The target is a carrier domain of linear gramicidin synthase subunit C from Brevibacillus parabrevis. The site is mostly helical and presents hydrophobic side chains alongside hydroxyl groups and arginines.

Target sequence: APRTPTEEMVANIWAQLLSVEKIGVHDDFFERGGHSLLATQAISRLRQAFGVELPLRMLFDHPTTAAISTQIASLL

Starting antibody Fv: VH: QVQLVQSGAEVKKPGASVKVSCKASGYTFTDYFLNWVRQAPGQGLEWMGDIFPGIGETQYDKKFQGRVTMTRDTSISTAYMELSRLRSDDTAVYYCAREEDYNGRLLGLDVWGQGTTVTVSS VL: DIQMTQSPSFLSASVGDRVTITCRASQGISKYLAWYQQKPEKAPKRLIYAASNLESGVPSRFSGSGSGTEFTLTISSLQPEDFATYYCQQNAKLPSTFGQGTKLEIK

The predicted pose of the binder on its target:
């Protein structure tokens, strides 16, 4: 389960884009059905939600809710 | 068959710019990161940066920030790397290479272009 | 930046020998390491991805192992066509970085 507000927001975005009910903190975006087009949409939503300059490669390199949330926190 | 074909060798003077092209075929150009790697004579491999052709987003090694521009034209499946204000130590073979996107995880450079030799001399 | 250090930088060995090349990362990179072979005047060729997965078409005498900070490439019985320079590359964090290379000469 998400442990922080950042993780909760990321998990909700993943769930919407992947059309699933819920996403755990260790669920991998790409293992749960994500692909390159959805990844670009995910990054767009994350940039908007957090107001950060999050590069697209960051999602490929840190594809779990927990991992990307750590990266987002470092940019806030 | 997946293939990356680069433009031909270039000879340049210091202070000039060079633009190397990399034409992709045999795969969906917009769905894979494309990397640029160079190799000076007798030296190792040096990562310069990458581009995601689907949206044109780039990442550059800070060593090249301000001198390198990576672009693409998705209508002809071609990527470009331009390096400006050339110096003699920019003499190298420049490679484009596709980064594998297996299950969305980046596993390195599975397909390489043949390389483009750029010589910078007075 | 994550520094990748290969050892040895230069290796001379005989056909049939077992050869081991190591690559050490300055930070943990999990399994996100690839190995490449480069012959003179040719582009590099990926041999191993994700530390231990052999690329299709690469002879089974090549193997990779390791995770975290220390990785090895092993050639179990060296062949004349294995004369080349070998590079490791980490793909865990930008900028992606290569080891300095290991030049393997066959006696």
């Amino acid at each position: 389960a998400p442990r922080t507000p950042t993780e909760e927001m990321v998990a909700n975005i993943w769930a919407q884009l992947l059309s699933v009910e819920k996403i755990g903190v260790h669920d991998d975006f790409f293992e749960r059905g994500g692909h390159s087009l959805l990844a670009t949409q995910a990054i767009s939503r994350l940039r908007q939600a957090f107001g950060v300059e999050l590069p697209l490669r960051m999602l490929f390199d840190h594809p779990t809710t927990a991992a990307i949330s750590t990266q987002i926190a470092s940019l806030l | 068959q997946v293939q990356l074909v680069q433009s031909g060798a270039e000879v340049k003077k210091p202070g000039a710019s060079v633009k190397v092209s990399c034409k992709a075929s045999g795969y969906t150009f917009t769905d894979y990161f494309l990397n640029w790697v160079r190799q000076a004579p007798g030296q190792g491999l040096e990562w310069m940066g990458d581009i995601f052709p689907g949206i044109g987003e780039t990442q550059y090694d800070k060593k090249f920030q301000g001198r390198v521009t990576m672009t693409r034209d998705t209508s002809i499946s071609t990527a470009y790397m331009e390096l400006s204000r050339l110096r003699s130590d920019d003499t190298a073979v420049y490679y484009c290479a596709r980064e594998e996107d297996y299950n969305g995880r980046l596993l390195g450079l599975d397909v390489w272009g043949q390389g483009t030799t750029v010589t910078v001399s007075s | 930046d994550i520094q990748m250090t290969q050892s040895p930088s230069f290796l001379s060995a005989s056909v049939g020998d077992r050869v081991t090349i190591t690559c050490r990362a300055s930070q943990g990179i999990s399994k996100y390491l690839a190995w490449y072979q480069q012959k003179p005047e040719k582009a590099p060729k990926r041999l191993i991805y994700a530390a231990s997965n052999l690329e299709s078409g690469v002879p089974s005498r090549f193997s990779g192992s390791g995770s975290g900070t220390e990785f090895t490439l092993t050639i179990s019985s060296l062949q004349p066509e294995d004369f080349a320079t070998y590079y490791c590359q980490q793909n865990a964090k930008l900028p992606s970085t290569f080891g300095q290379g290991t030049k393997l000469e066959i006696k």

Residues are numbered sequentially along each chain. At the start, heavy F33 lies against target L56, R57 and F60. Heavy D50 and E99 form salt bridges with target R57, and heavy E57 pairs with target R47. All structures and binding effects described here are predictions, and none is an experimental observation. Each step is compared with the parent sequence, the best design up to that point.

## Step 1: Heavy D101I

Heavy D101I, in CDR-H3, ranks about level with the parent sequence and is not kept. The aspartate donates or accepts a hydrogen bond at target S36, which isoleucine's side chain cannot do. The variant has no reliable pose, but the tie suggests that this bond is dispensable.

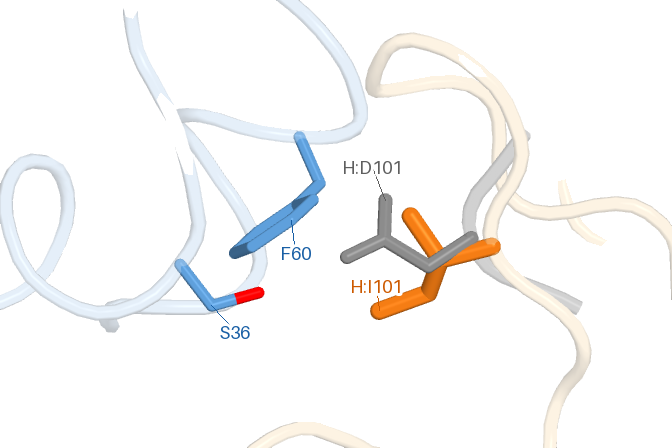
Heavy D101I near target S36 and F60, with the old side chain gray, the new one orange and target residues blue. The close-ups each come from a single predicted structure, whose polar contacts are dashed; the description keeps to bonds found in a majority of the models.

## Step 2: Heavy D31L + D101I

Heavy D31L + D101I scores above the parent sequence and replaces it. In CDR-H1, D31 only grazes target S36, whereas leucine rests against S36 and L37 and hydrogen-bonds to S36 through its backbone. Heavy I101 now meets target F60. Elsewhere, heavy E57 reaches target P55, and light N91 gains a backbone hydrogen bond to target R57. Since D101I alone is neutral, the gain probably depends on the leucine covering nonpolar surface, alone or together with the isoleucine.

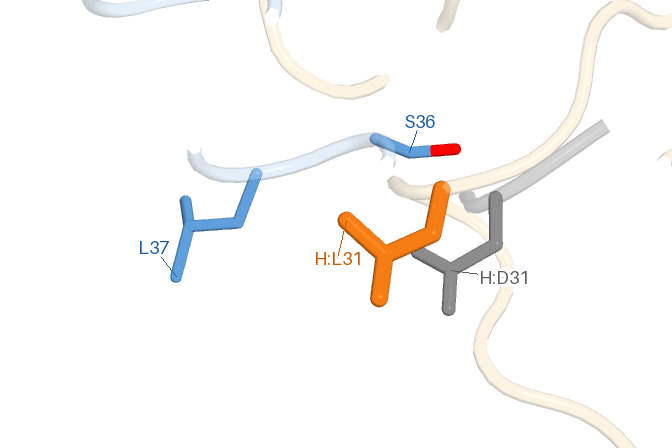
Heavy D31L beside target S36 and L37.

## Step 3: Heavy E57V

With heavy E57V, in CDR-H2, the design ranks far worse. The glutamate forms a salt bridge with target R47, touches P55 and L56, and hydrogen-bonds to the L56 backbone. The variant's placement is uncertain, but valine can supply neither polar interaction, a likely reason for the drop.

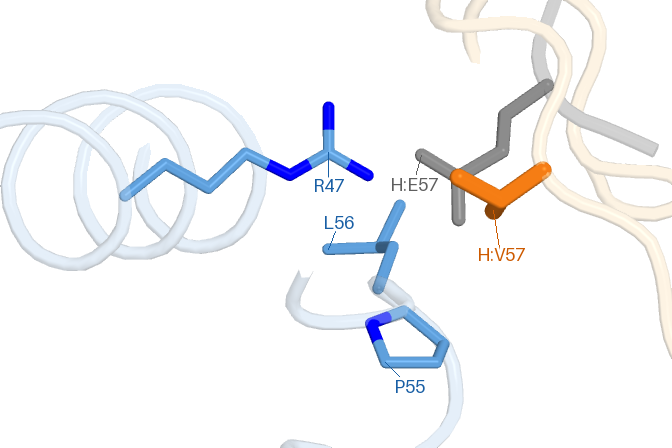
Heavy E57V with target R47, P55 and L56.

## Step 4: Heavy I55L + L106V

Heavy I55L + L106V underperforms in silico. In the parent sequence, I55 of CDR-H2 contacts target T40 and L56, while L106 of CDR-H3 contacts target R57 and F60. Both mutations stay hydrophobic, so shape may be the issue, but no dependable pose emerges and their effects cannot be separated.

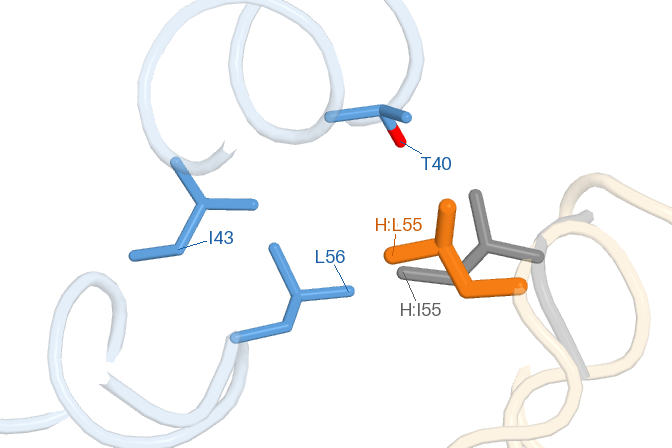
Heavy I55L near target T40, I43 and L56.

## Step 5: Heavy G104P

Heavy G104P is predicted to diminish binding. This CDR-H3 glycine only brushes target F30 and F60, and the proline's contacts are unresolved. Proline restricts the backbone and may disfavor a loop shape that glycine allows.

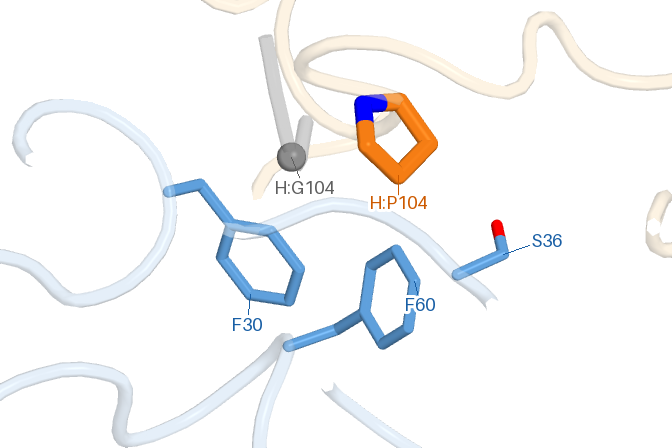
Heavy G104P with target F30, S36 and F60.

## Step 6: Heavy L106K

Heavy L106K scores below the parent sequence. Lysine forms a salt bridge with target D61 but gives up leucine's packing against target R57 and F60, and light N91 loses its backbone hydrogen bond to R57. The new charge pair apparently does not repay those losses.

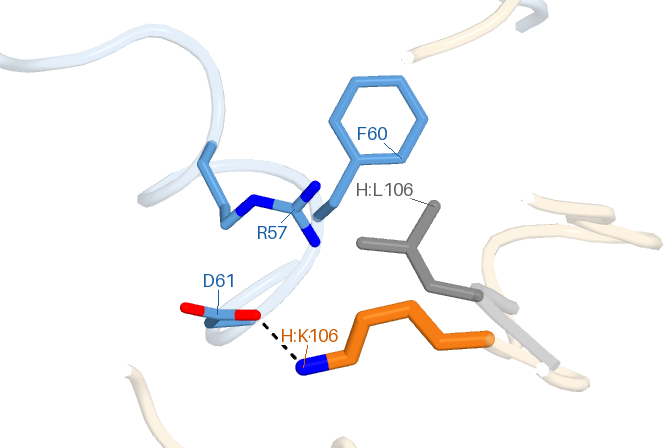
Heavy L106K beside target R57, F60 and D61.

## Step 7: Heavy G104W + light N91D

Heavy G104W + light N91D ranks worse, with no trustworthy pose. Tryptophan adds bulk where glycine sits at the edge of target F30 and F60. In CDR-L3, aspartate puts a charge in place of an asparagine that hydrogen-bonds to target R57. Either mutation could be responsible.

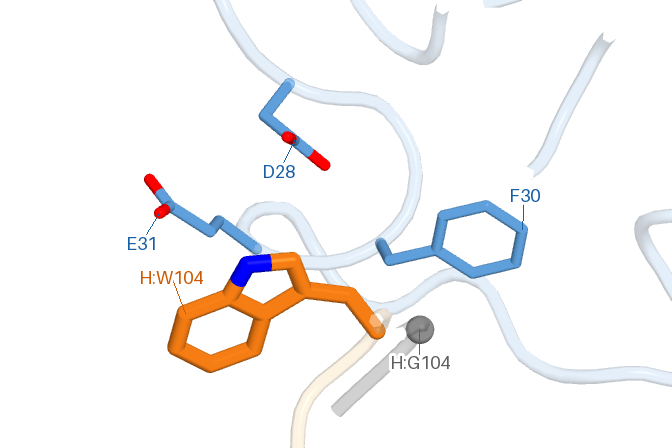
Heavy G104W near target D28, F30 and E31.

## Step 8: Heavy F52Y

Adding a hydroxyl through heavy F52Y is predicted to diminish binding. The CDR-H2 phenylalanine lies against target T40 and L56. That spot may lack room or a partner for the hydroxyl, though the variant cannot be placed well enough to tell.

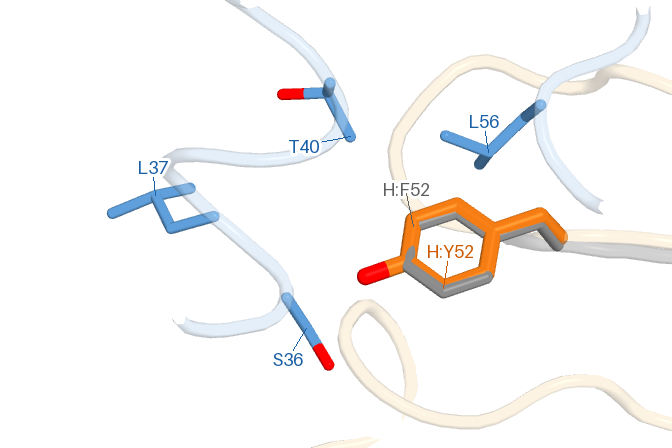
Heavy F52Y with target S36, L37, T40 and L56.

## Step 9: Heavy D50F

Heavy D50F, in CDR-H2, is predicted to boost binding greatly and joins the parent sequence. A salt bridge with target R57 gives way to a ring packed against the same arginine, while heavy E57 loses contact with target P55. Arginine has a flat guanidinium group and an aliphatic stem, both good partners for an aromatic ring. Covering them may be worth more here than burying a carboxylate, which is costly to strip of water.

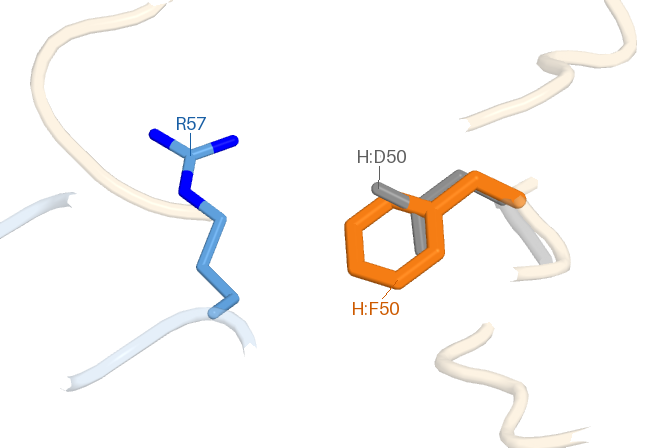
Heavy D50F beside target R57.

## Step 10: Heavy N103V

Heavy N103V, in CDR-H3, scores far below the parent sequence. Valine settles against target F30 and E31, which asparagine only skims, while heavy I55 loses contact with target L56. These small shifts do not readily explain so large a drop.

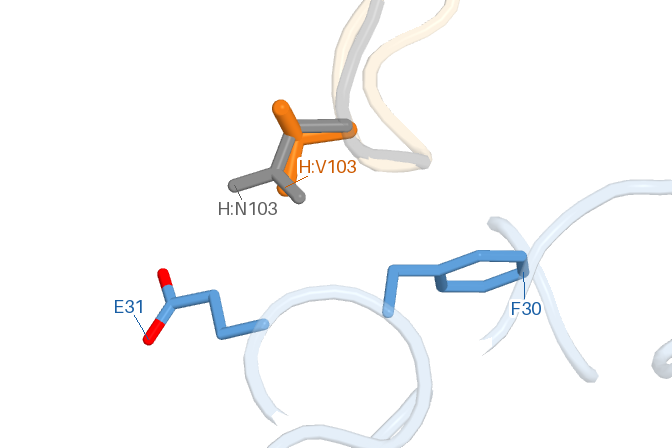
Heavy N103V with target F30 and E31.

## Step 11: Heavy L31Y + light K93Y

Heavy L31Y + light K93Y underperforms badly in silico and yields no reliable pose. Heavy L31 fits against target S36 and L37, whereas light K93, in CDR-L3, hardly reaches target R57. Disturbing the leucine's fit is a plausible cause, but neither mutation is tested alone.

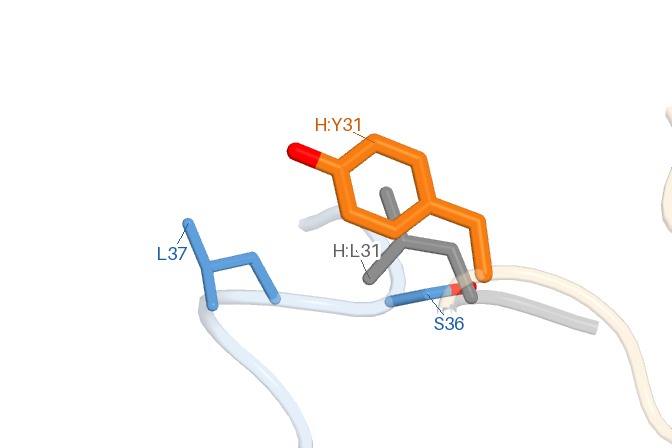
Heavy L31Y near target S36 and L37, with the variant laid onto the earlier design's pose.

## Step 12: Light Y32K

Light Y32K, in CDR-L1, outperforms the parent sequence in silico and is carried forward. Neither tyrosine nor lysine makes a lasting contact with the target, so the contacts leave this gain unexplained.

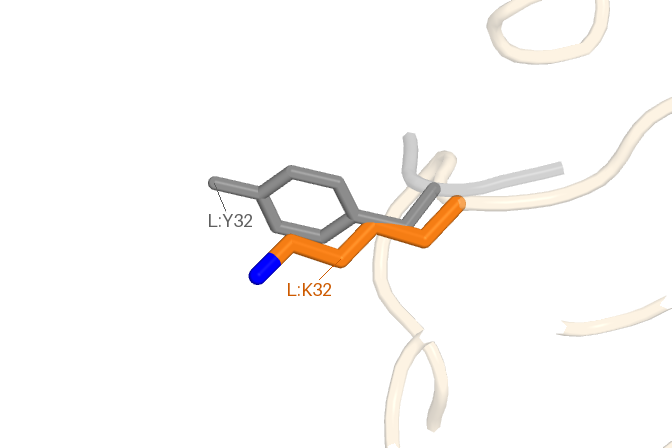
Light Y32K, with no target residue close enough to be drawn.

## Step 13: Heavy L106Y

Heavy L106Y ranks far worse. Leucine fits against target R57 and F60, and the larger, more rigid tyrosine may not be accommodated there. Its own contacts remain uncertain.

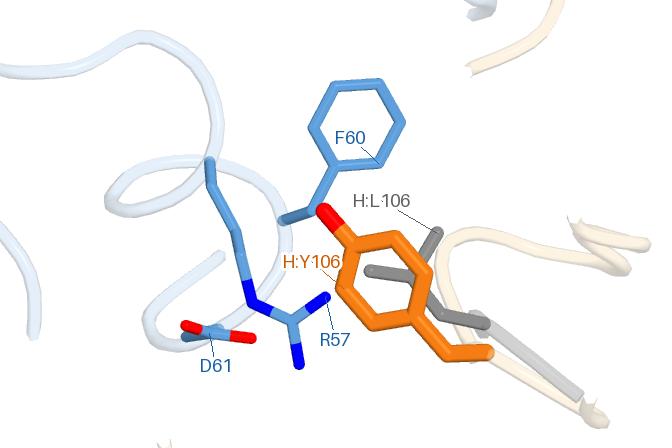
Heavy L106Y near target R57, F60 and D61.

## Step 14: Heavy F50Y + L106I

Together, heavy F50Y + L106I are predicted to diminish binding sharply. Tyrosine still contacts target R57, and isoleucine still contacts R57 and F60. Heavy E57 and Q59 pick up target P55, while light N91 loses a hydrogen bond to target R57. The fit around that arginine may be sensitive to small changes, but neither mutation can be singled out.

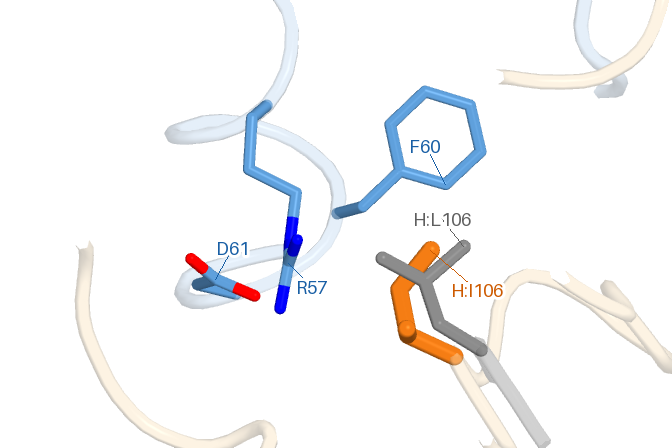
Heavy L106I with target R57, F60 and D61.

## Step 15: Heavy N103V

Repeated on the parent sequence that carries light Y32K, heavy N103V scores about even and is not kept. Asparagine grazes target F30, and valine again lies against F30 and E31. The added contact brings no gain in either background, and it does not explain why the two outcomes differ.

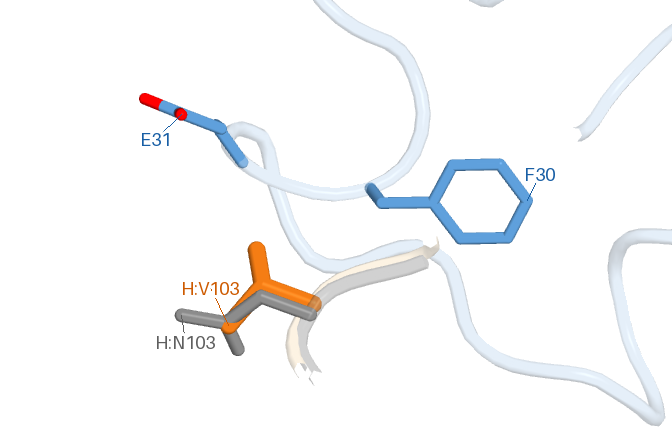
Heavy N103V beside target F30 and E31.

## Step 16: Heavy E57K + light N91Y

Heavy E57K + light N91Y scores far below the parent sequence, without a settled pose. Lysine puts a positive charge where glutamate pairs with target R47, and tyrosine replaces a hydrogen-bond partner of target R57. Losing the glutamate fits the result of step 3, though both mutations may contribute.

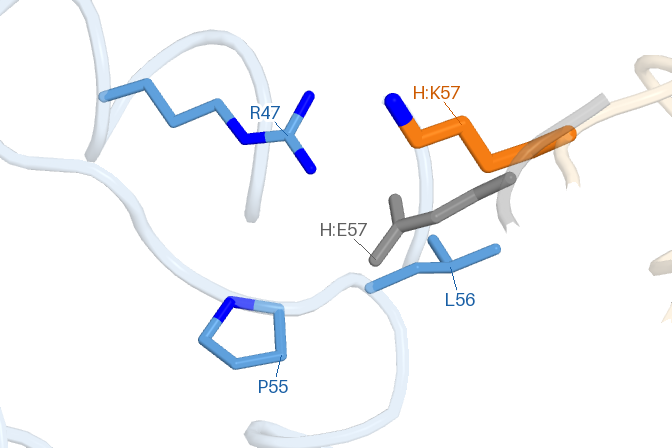
Heavy E57K with target R47, P55 and L56.

## The resulting design

The best design is that of step 12, carrying heavy D31L + D50F + D101I and light Y32K. It ranks far better than the start, and its interface is predicted with confidence.

Final sequence: VH: QVQLVQSGAEVKKPGASVKVSCKASGYTFTLYFLNWVRQAPGQGLEWMGFIFPGIGETQYDKKFQGRVTMTRDTSISTAYMELSRLRSDDTAVYYCAREEIYNGRLLGLDVWGQGTTVTVSS VL: DIQMTQSPSFLSASVGDRVTITCRASQGISKKLAWYQQKPEKAPKRLIYAASNLESGVPSRFSGSGSGTEFTLTISSLQPEDFATYYCQQNAKLPSTFGQGTKLEIK

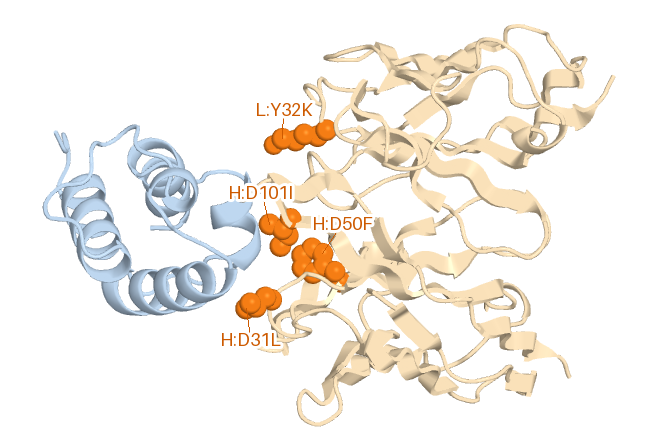
The whole final complex, with the target pale blue, the binder pale orange and side chains that differ from the start as orange spheres.

## What the target asks of a binder

The predictions favor aromatic and aliphatic side chains around target L56, R57 and F60. Heavy F33 spans all three, heavy L106 covers R57 and F60, and heavy I101 adds to F60. Target R57 also meets light L94, hydrogen-bonds with light N91, and is served much better by phenylalanine than by aspartate at heavy 50. Nearby, the favored design places heavy L31 on target S36 and L37, and heavy F52 and I55 on target T40.

Target R47 calls for different treatment, with glutamate favored at heavy 57, where it can also bond to the target L56 backbone. Lysine is preferred to tyrosine at light 32, for no evident structural reason.

The predictions disfavor removing the heavy 57 glutamate, adding a hydroxyl to heavy F52, placing proline at heavy 104, or exchanging heavy L106 for lysine or tyrosine. Even conservative exchanges among the packing residues rank worse when made in pairs, and a new salt bridge or extra contact at the rim is no assurance of a better design.